The surface this nanobody covered on its target, a bacterial YhcH/YjgK/YiaL family protein, was a patch of strands edged by loops and a short helical turn. It was rich in charged side chains, with hydrophobic and aromatic ones among them. All structures and binding outcomes here were computed, not measured.

Target: MIIDTLANMELYKDFNEKIYKGLTFLKETDVATLPVGRYDIDGDAVFALVQEYETKPLDECRWEAHYKYTDIQYVVQGAEQMGYTNIAGTTKTEDRPADDVYFLVAVGDLLQVKEGFFAVFTPEDAHMPGIAIEEPKPIKKVVIKVAL

Starting nanobody: QVQLQESGGGLVQAGGSLRLSCAASGRTSSINTVGWFRKAPGKEREFVAAISWSGGSTYYADSVKGRFAFSRDNAKNTVYLQMNSLKPEDTAVYYCVADSYGYDLQRSSESYDYWGQGTQVTVSS

Numbering runs sequentially along each chain, not by an antibody scheme. Each variant was made from the running best, initially the starting design.

## S54F

Binder S54, in CDR2, had no assignable contacts, because the starting design could not be placed reliably on the target. The bottom line on S54F was essentially no change in predicted binding. The pose stayed uncertain, and the mutation was dropped.

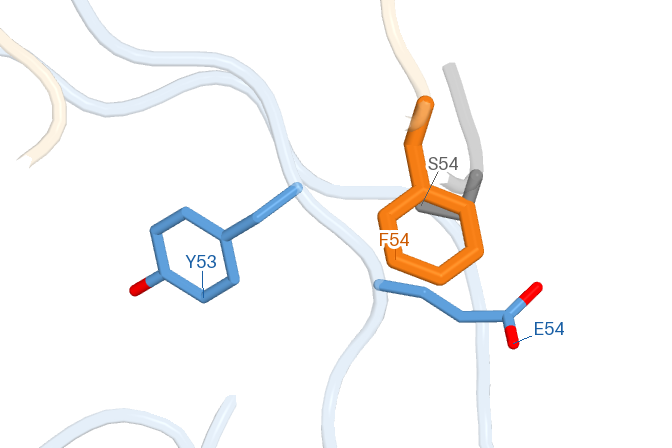
S54F near target Y53 and E54, with the old side chain gray, the new one orange and target residues blue. The close-ups each come from a single predicted structure, whose polar contacts are dashed; the text counts only contacts that most of the models share.

## G55A

The neighbouring binder G55 likewise had no known partners. Against the running best, G55A was predicted to bind far better, and it was carried forward. The nanobody now had a defined pose, with A55 against target E52 and Y53. The methyl group may have added packing or restrained a flexible loop.

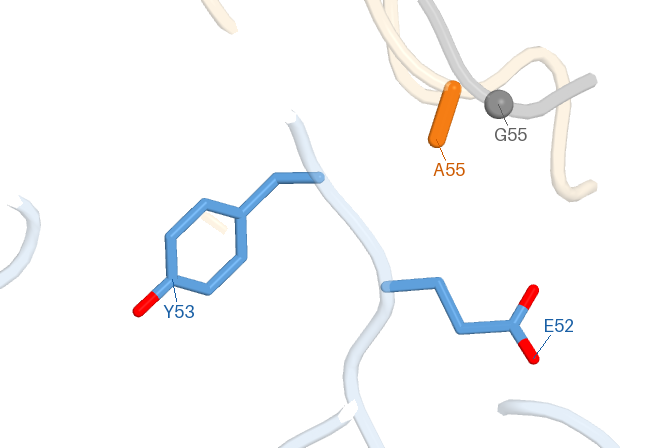
G55A beside target E52 and Y53.

## S29H/R107T

Binder S29, in CDR1, grazed target K56 and E60, while R107, in CDR3, had no persistent partner. This variant was predicted to bind much more weakly than the running best. H29 hydrogen-bonded to target E60 and binder D104 to target Q51, but binder A55, S57 and D104 lost packing against target Y53, E52 and L49, respectively. The new bonds apparently did not compensate, though neither mutation could be blamed alone.

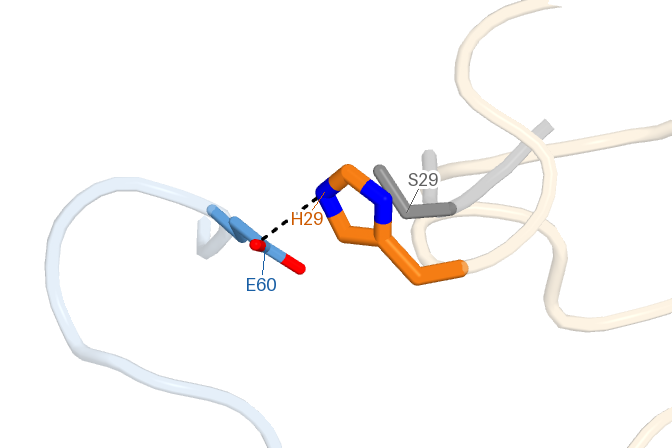
S29H beside target E60.

## S57I

Binder S57, in CDR2, lay against target V36 and E52 and hydrogen-bonded to the latter. S57I sharply lowered predicted affinity. The binder no longer had a reliable placement, probably because isoleucine removed the hydroxyl and put bulk beside a carboxylate.

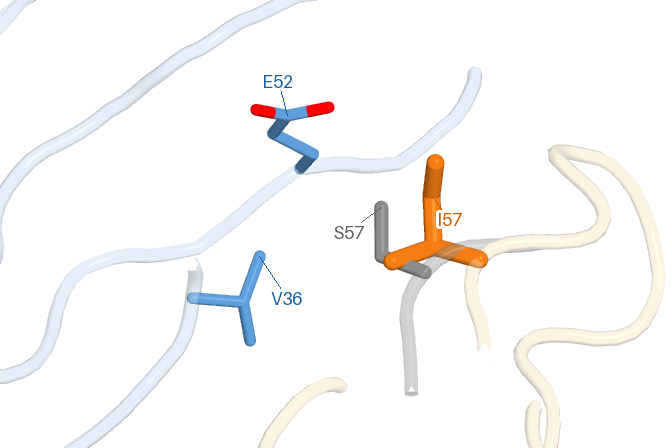
S57I with target V36 and E52.

## T33I/Q106S

Neither binder T33, in CDR1, nor Q106, in CDR3, touched the target consistently. With T33I/Q106S in place, the binder far outperformed the running best in the predictions, and both mutations were kept.

I33 still had no partner, and S106 brushed target R38 and L49. Binder R107 gained a salt bridge to target D99, while coming close to the like-charged target R96, and binder S30 lost a backbone hydrogen bond to target K56. CDR3 may have settled more favorably, but the two mutations' contributions could not be separated.

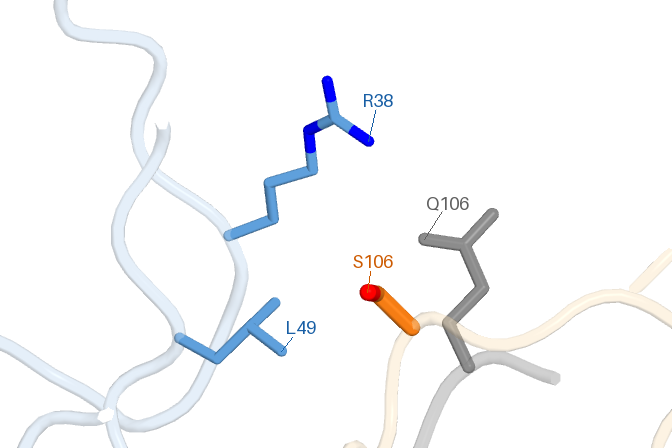
Q106S near target R38 and L49.

## A55G/E110G

Binder A55 rested on target E52 and Y53, and E110, in CDR3, just reached target A98. Relative to the running best, A55G/E110G was predicted to be a roughly equivalent binder, and it was not adopted.

Neither glycine held a contact, and binder S57 lost its packing against target E52. New hydrogen bonds, from the binder S29 backbone to target K56 and from binder S109 to target D99, may have offset this. The methyl at 55 was thus not indispensable in this background.

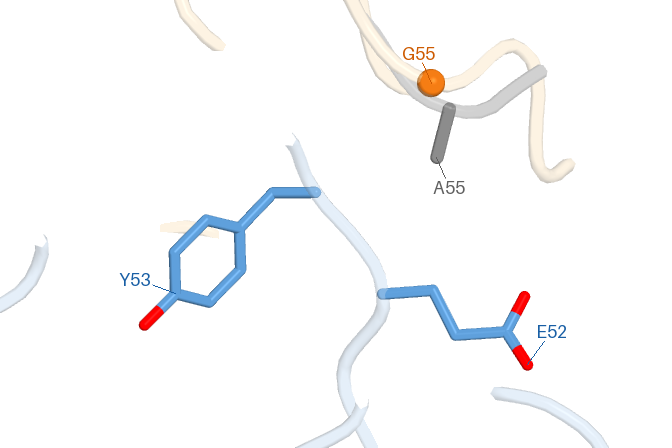
A55G beside target E52 and Y53.

## N32V/S106Y

Binder N32, in CDR1, hydrogen-bonded to target K56, and S106 lightly touched target R38 and L49. The verdict on N32V/S106Y was far poorer predicted binding. V32 only skimmed K56, and Y106 found no lasting partner. Losing the amide was a plausible cause, although the tyrosine may have contributed.

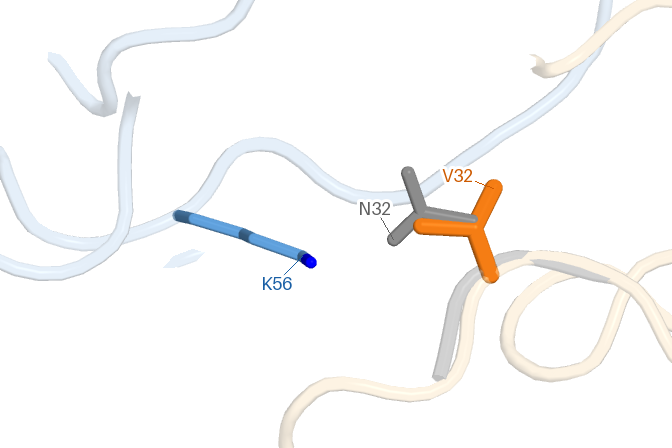
N32V beside target K56.

## I31T

Binder I31, in CDR1, made only glancing contact with target K56. The I31T variant was predicted to bind far worse than the running best. T31 had no regular partner, and the salt bridge from binder R107 to target D99 disappeared. Local contacts hardly explained so large an effect; the isoleucine may have supported the loop's shape.

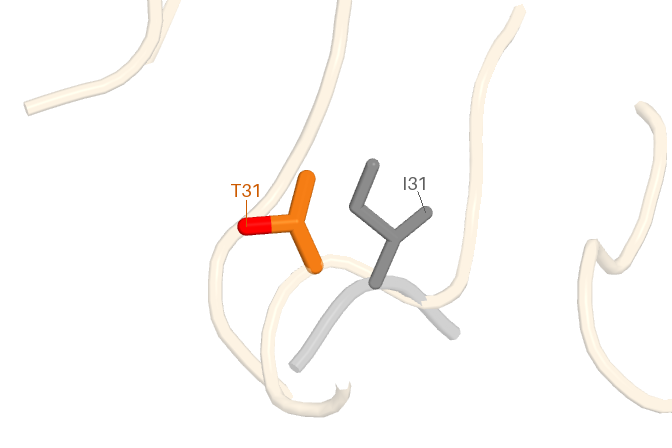
I31T, with no target residue close enough to be drawn.

## N32L

This variant changed only binder N32, the hydrogen-bond partner of target K56. N32L was expected to bind much more weakly than the running best. Its pose could not be resolved. Leucine is about the size of asparagine but cannot hydrogen-bond through its side chain, so this result and the valine both suggested that polarity mattered here.

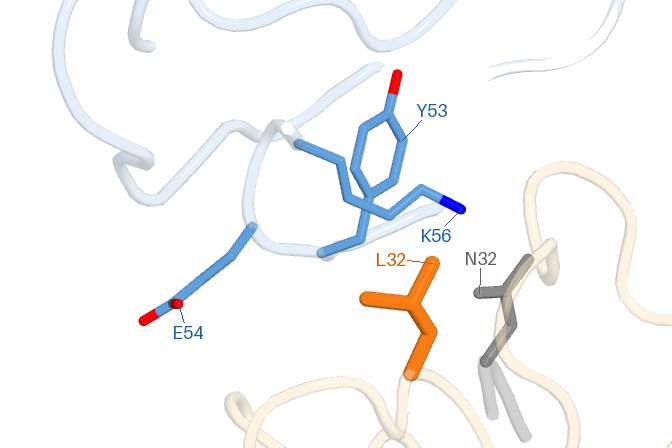
N32L near target Y53, E54 and K56.

## Y103H

Binder Y103, in CDR3, lay against target Q51 and Y53. Y103H left predicted affinity about unchanged, and the tyrosine stayed. H103 kept the same partners, suggesting that a smaller ring sufficed. Binder R107 lost its salt bridge to target D99 with no evident cost, so that loss alone was a weak explanation for other outcomes.

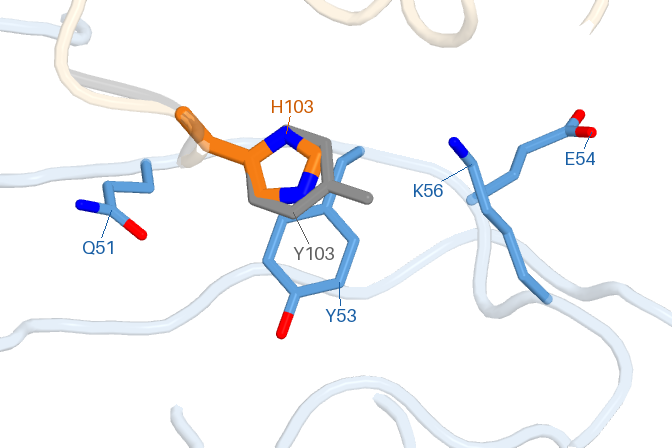
Y103H with target Q51, Y53, E54 and K56.

## S57Y/Y103S

Binder S57 contacted target V36 and E52, and binder Y103 covered target Q51 and Y53. With S57Y/Y103S in place, the binder was predicted to fall far short of the running best. No dependable pose emerged. Crowding at 57 would fit the isoleucine result, but removing the ring at 103 could also have hurt.

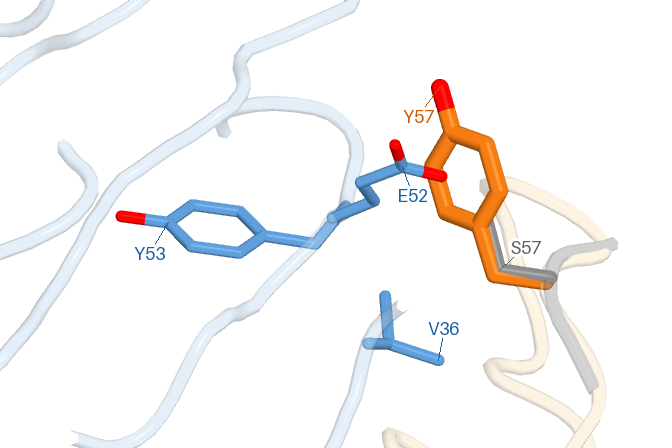
S57Y with target V36, E52 and Y53, the variant laid onto the earlier design's pose.

## S54N

In the running best, binder S54 nestled against target E54 and hydrogen-bonded to its backbone. S54N made the nanobody a poorer predicted binder. N54 kept the packing but not the bond, and binder Y101 lost contact with target R96. The longer side chain, though polar, probably could not reproduce serine's geometry.

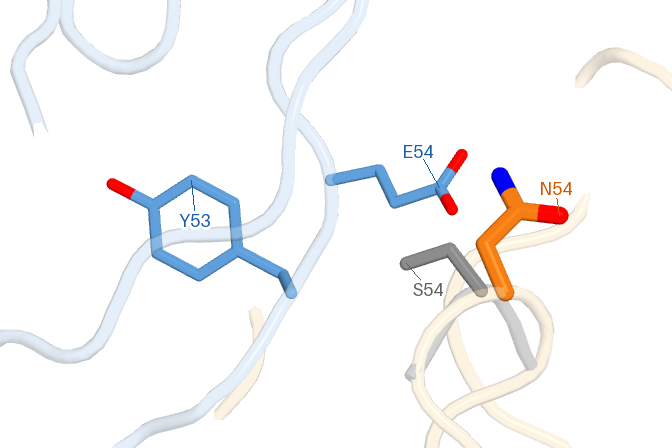
S54N beside target Y53 and E54.

## S111K

Binder S111, in CDR3, hydrogen-bonded to target D99 and, through its backbone, to target R96. For S111K, the bottom line was much poorer predicted binding. K111 leaned on D99 without forming a salt bridge, both hydrogen bonds vanished, and binder R107 lost its pairing with D99. Lysine was probably too long here, and it brought positive charge near R96.

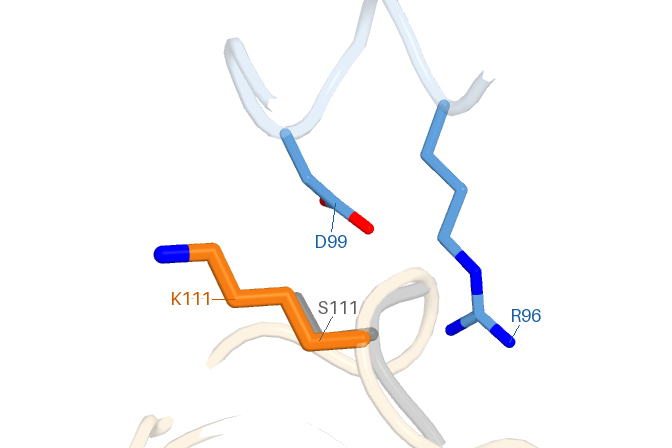
S111K with target R96 and D99.

## S54I

This variant again replaced binder S54, which bonded to the backbone of target E54. Its computed binding was far worse than that of the running best. I54 still touched E54, but the hydrogen bond was gone, as was the bridge from binder R107 to target D99. As with asparagine, packing seemed no substitute for the small hydroxyl. The earlier phenylalanine, tried without a defined pose, said little either way.

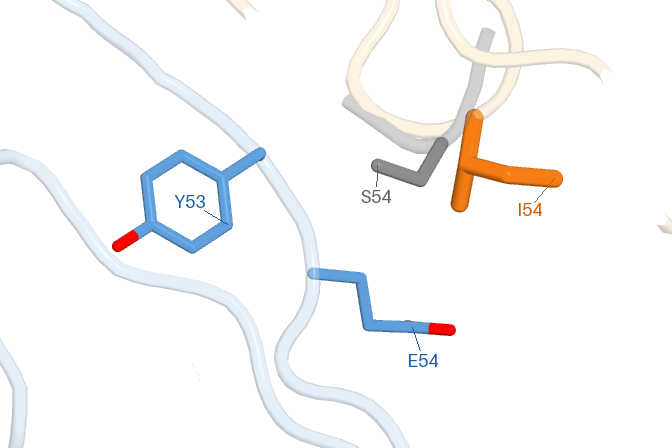
S54I beside target Y53 and E54.

## S52H

Binder S52, in CDR2, hydrogen-bonded to the backbone of target E52. S52H was predicted to bind far more weakly than the running best.

H52 kept that bond and added packing against target Y53, and binder S57 also bonded to the E52 backbone. However, binder S54 lost its bond to target E54, A55 its packing on target E52, and S57 its contact with target V36. The ring probably displaced the rest of CDR2.

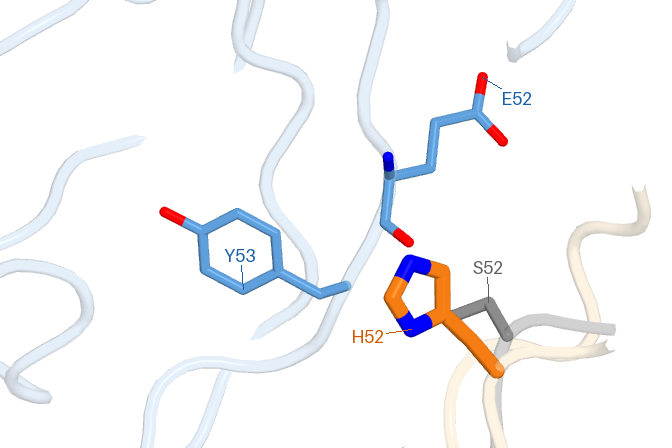
S52H beside target E52 and Y53.

## Y101K/E110M

Binder Y101, in CDR3, sat against target E64, R96, V101 and F103 and hydrogen-bonded to E64, whereas binder E110 only brushed target A98. Y101K/E110M greatly reduced predicted affinity. The binder could no longer be positioned with confidence. Exchanging a well-packed ring for a cation near R96 was the likelier cause, but neither mutation was tried alone.

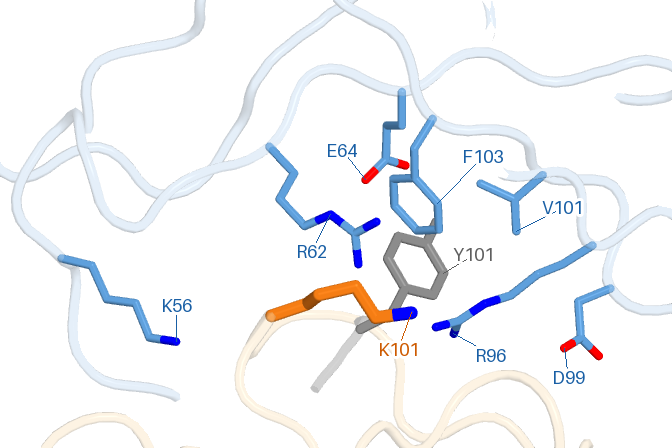
Y101K among target residues including E64, R96, V101 and F103.

## S108T

Binder S108, in CDR3, had no persistent contact with the target. With S108T in place, the binder was predicted to outperform the running best, and the mutation was kept.

T108 had no partner either. The backbones of binder S29 and S30 gained hydrogen bonds to target K56, and binder R107 gained packing against target D99, while binder Y101 lost contact with target R96. The effect was presumably indirect, perhaps through the branched side chain shaping CDR3.

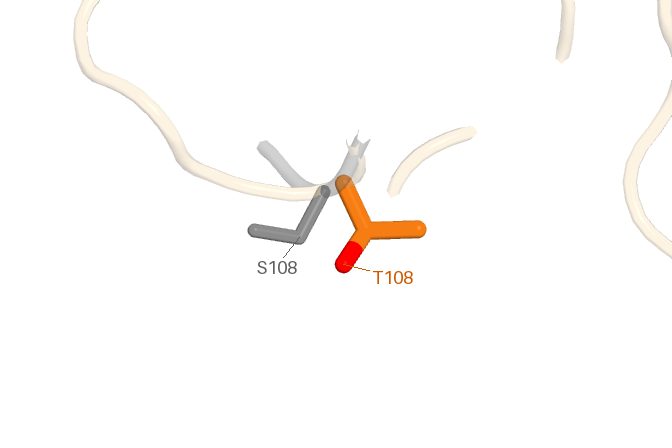
S108T, with no target residue near enough to be drawn.

## The resulting design

The S108T variant was the best overall, carrying T33I/G55A/Q106S/S108T. It had a confidently modelled interface and was predicted to bind far better than the start.

Final nanobody: QVQLQESGGGLVQAGGSLRLSCAASGRTSSINIVGWFRKAPGKEREFVAAISWSAGSTYYADSVKGRFAFSRDNAKNTVYLQMNSLKPEDTAVYYCVADSYGYDLSRTSESYDYWGQGTQVTVSS

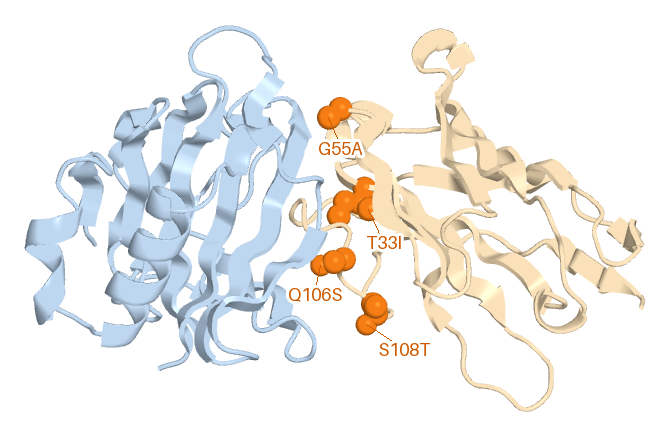
The final complex, target pale blue and binder pale orange, with side chains that differ from the start as orange spheres.

## What this target wants

Along the target strand from E52 to E54, the predictions favored small CDR2 residues: serines at binder 52, 54 and 57 for close hydrogen bonds, and alanine or possibly glycine at 55. Target K56 was held by the CDR1 backbone and the amide of binder N32, with isoleucine preferred to threonine at binder 31.

In CDR3, the predictions favored rings: binder Y101 against target V101 and F103, and tyrosine or histidine at binder 103 against target Q51 and Y53. Target R96 paired with binder D99 and D113, while target D99 met binder R107, S109 and S111. Threonine was favored at binder 108, and I33 with S106 as a pair.

The predictions argued against enlarging the CDR2 serines, making binder 32 hydrophobic, or putting lysine at binder 111 and probably 101. They also disfavored variants that gained a local contact while losing the packing and hydrogen bonds around it.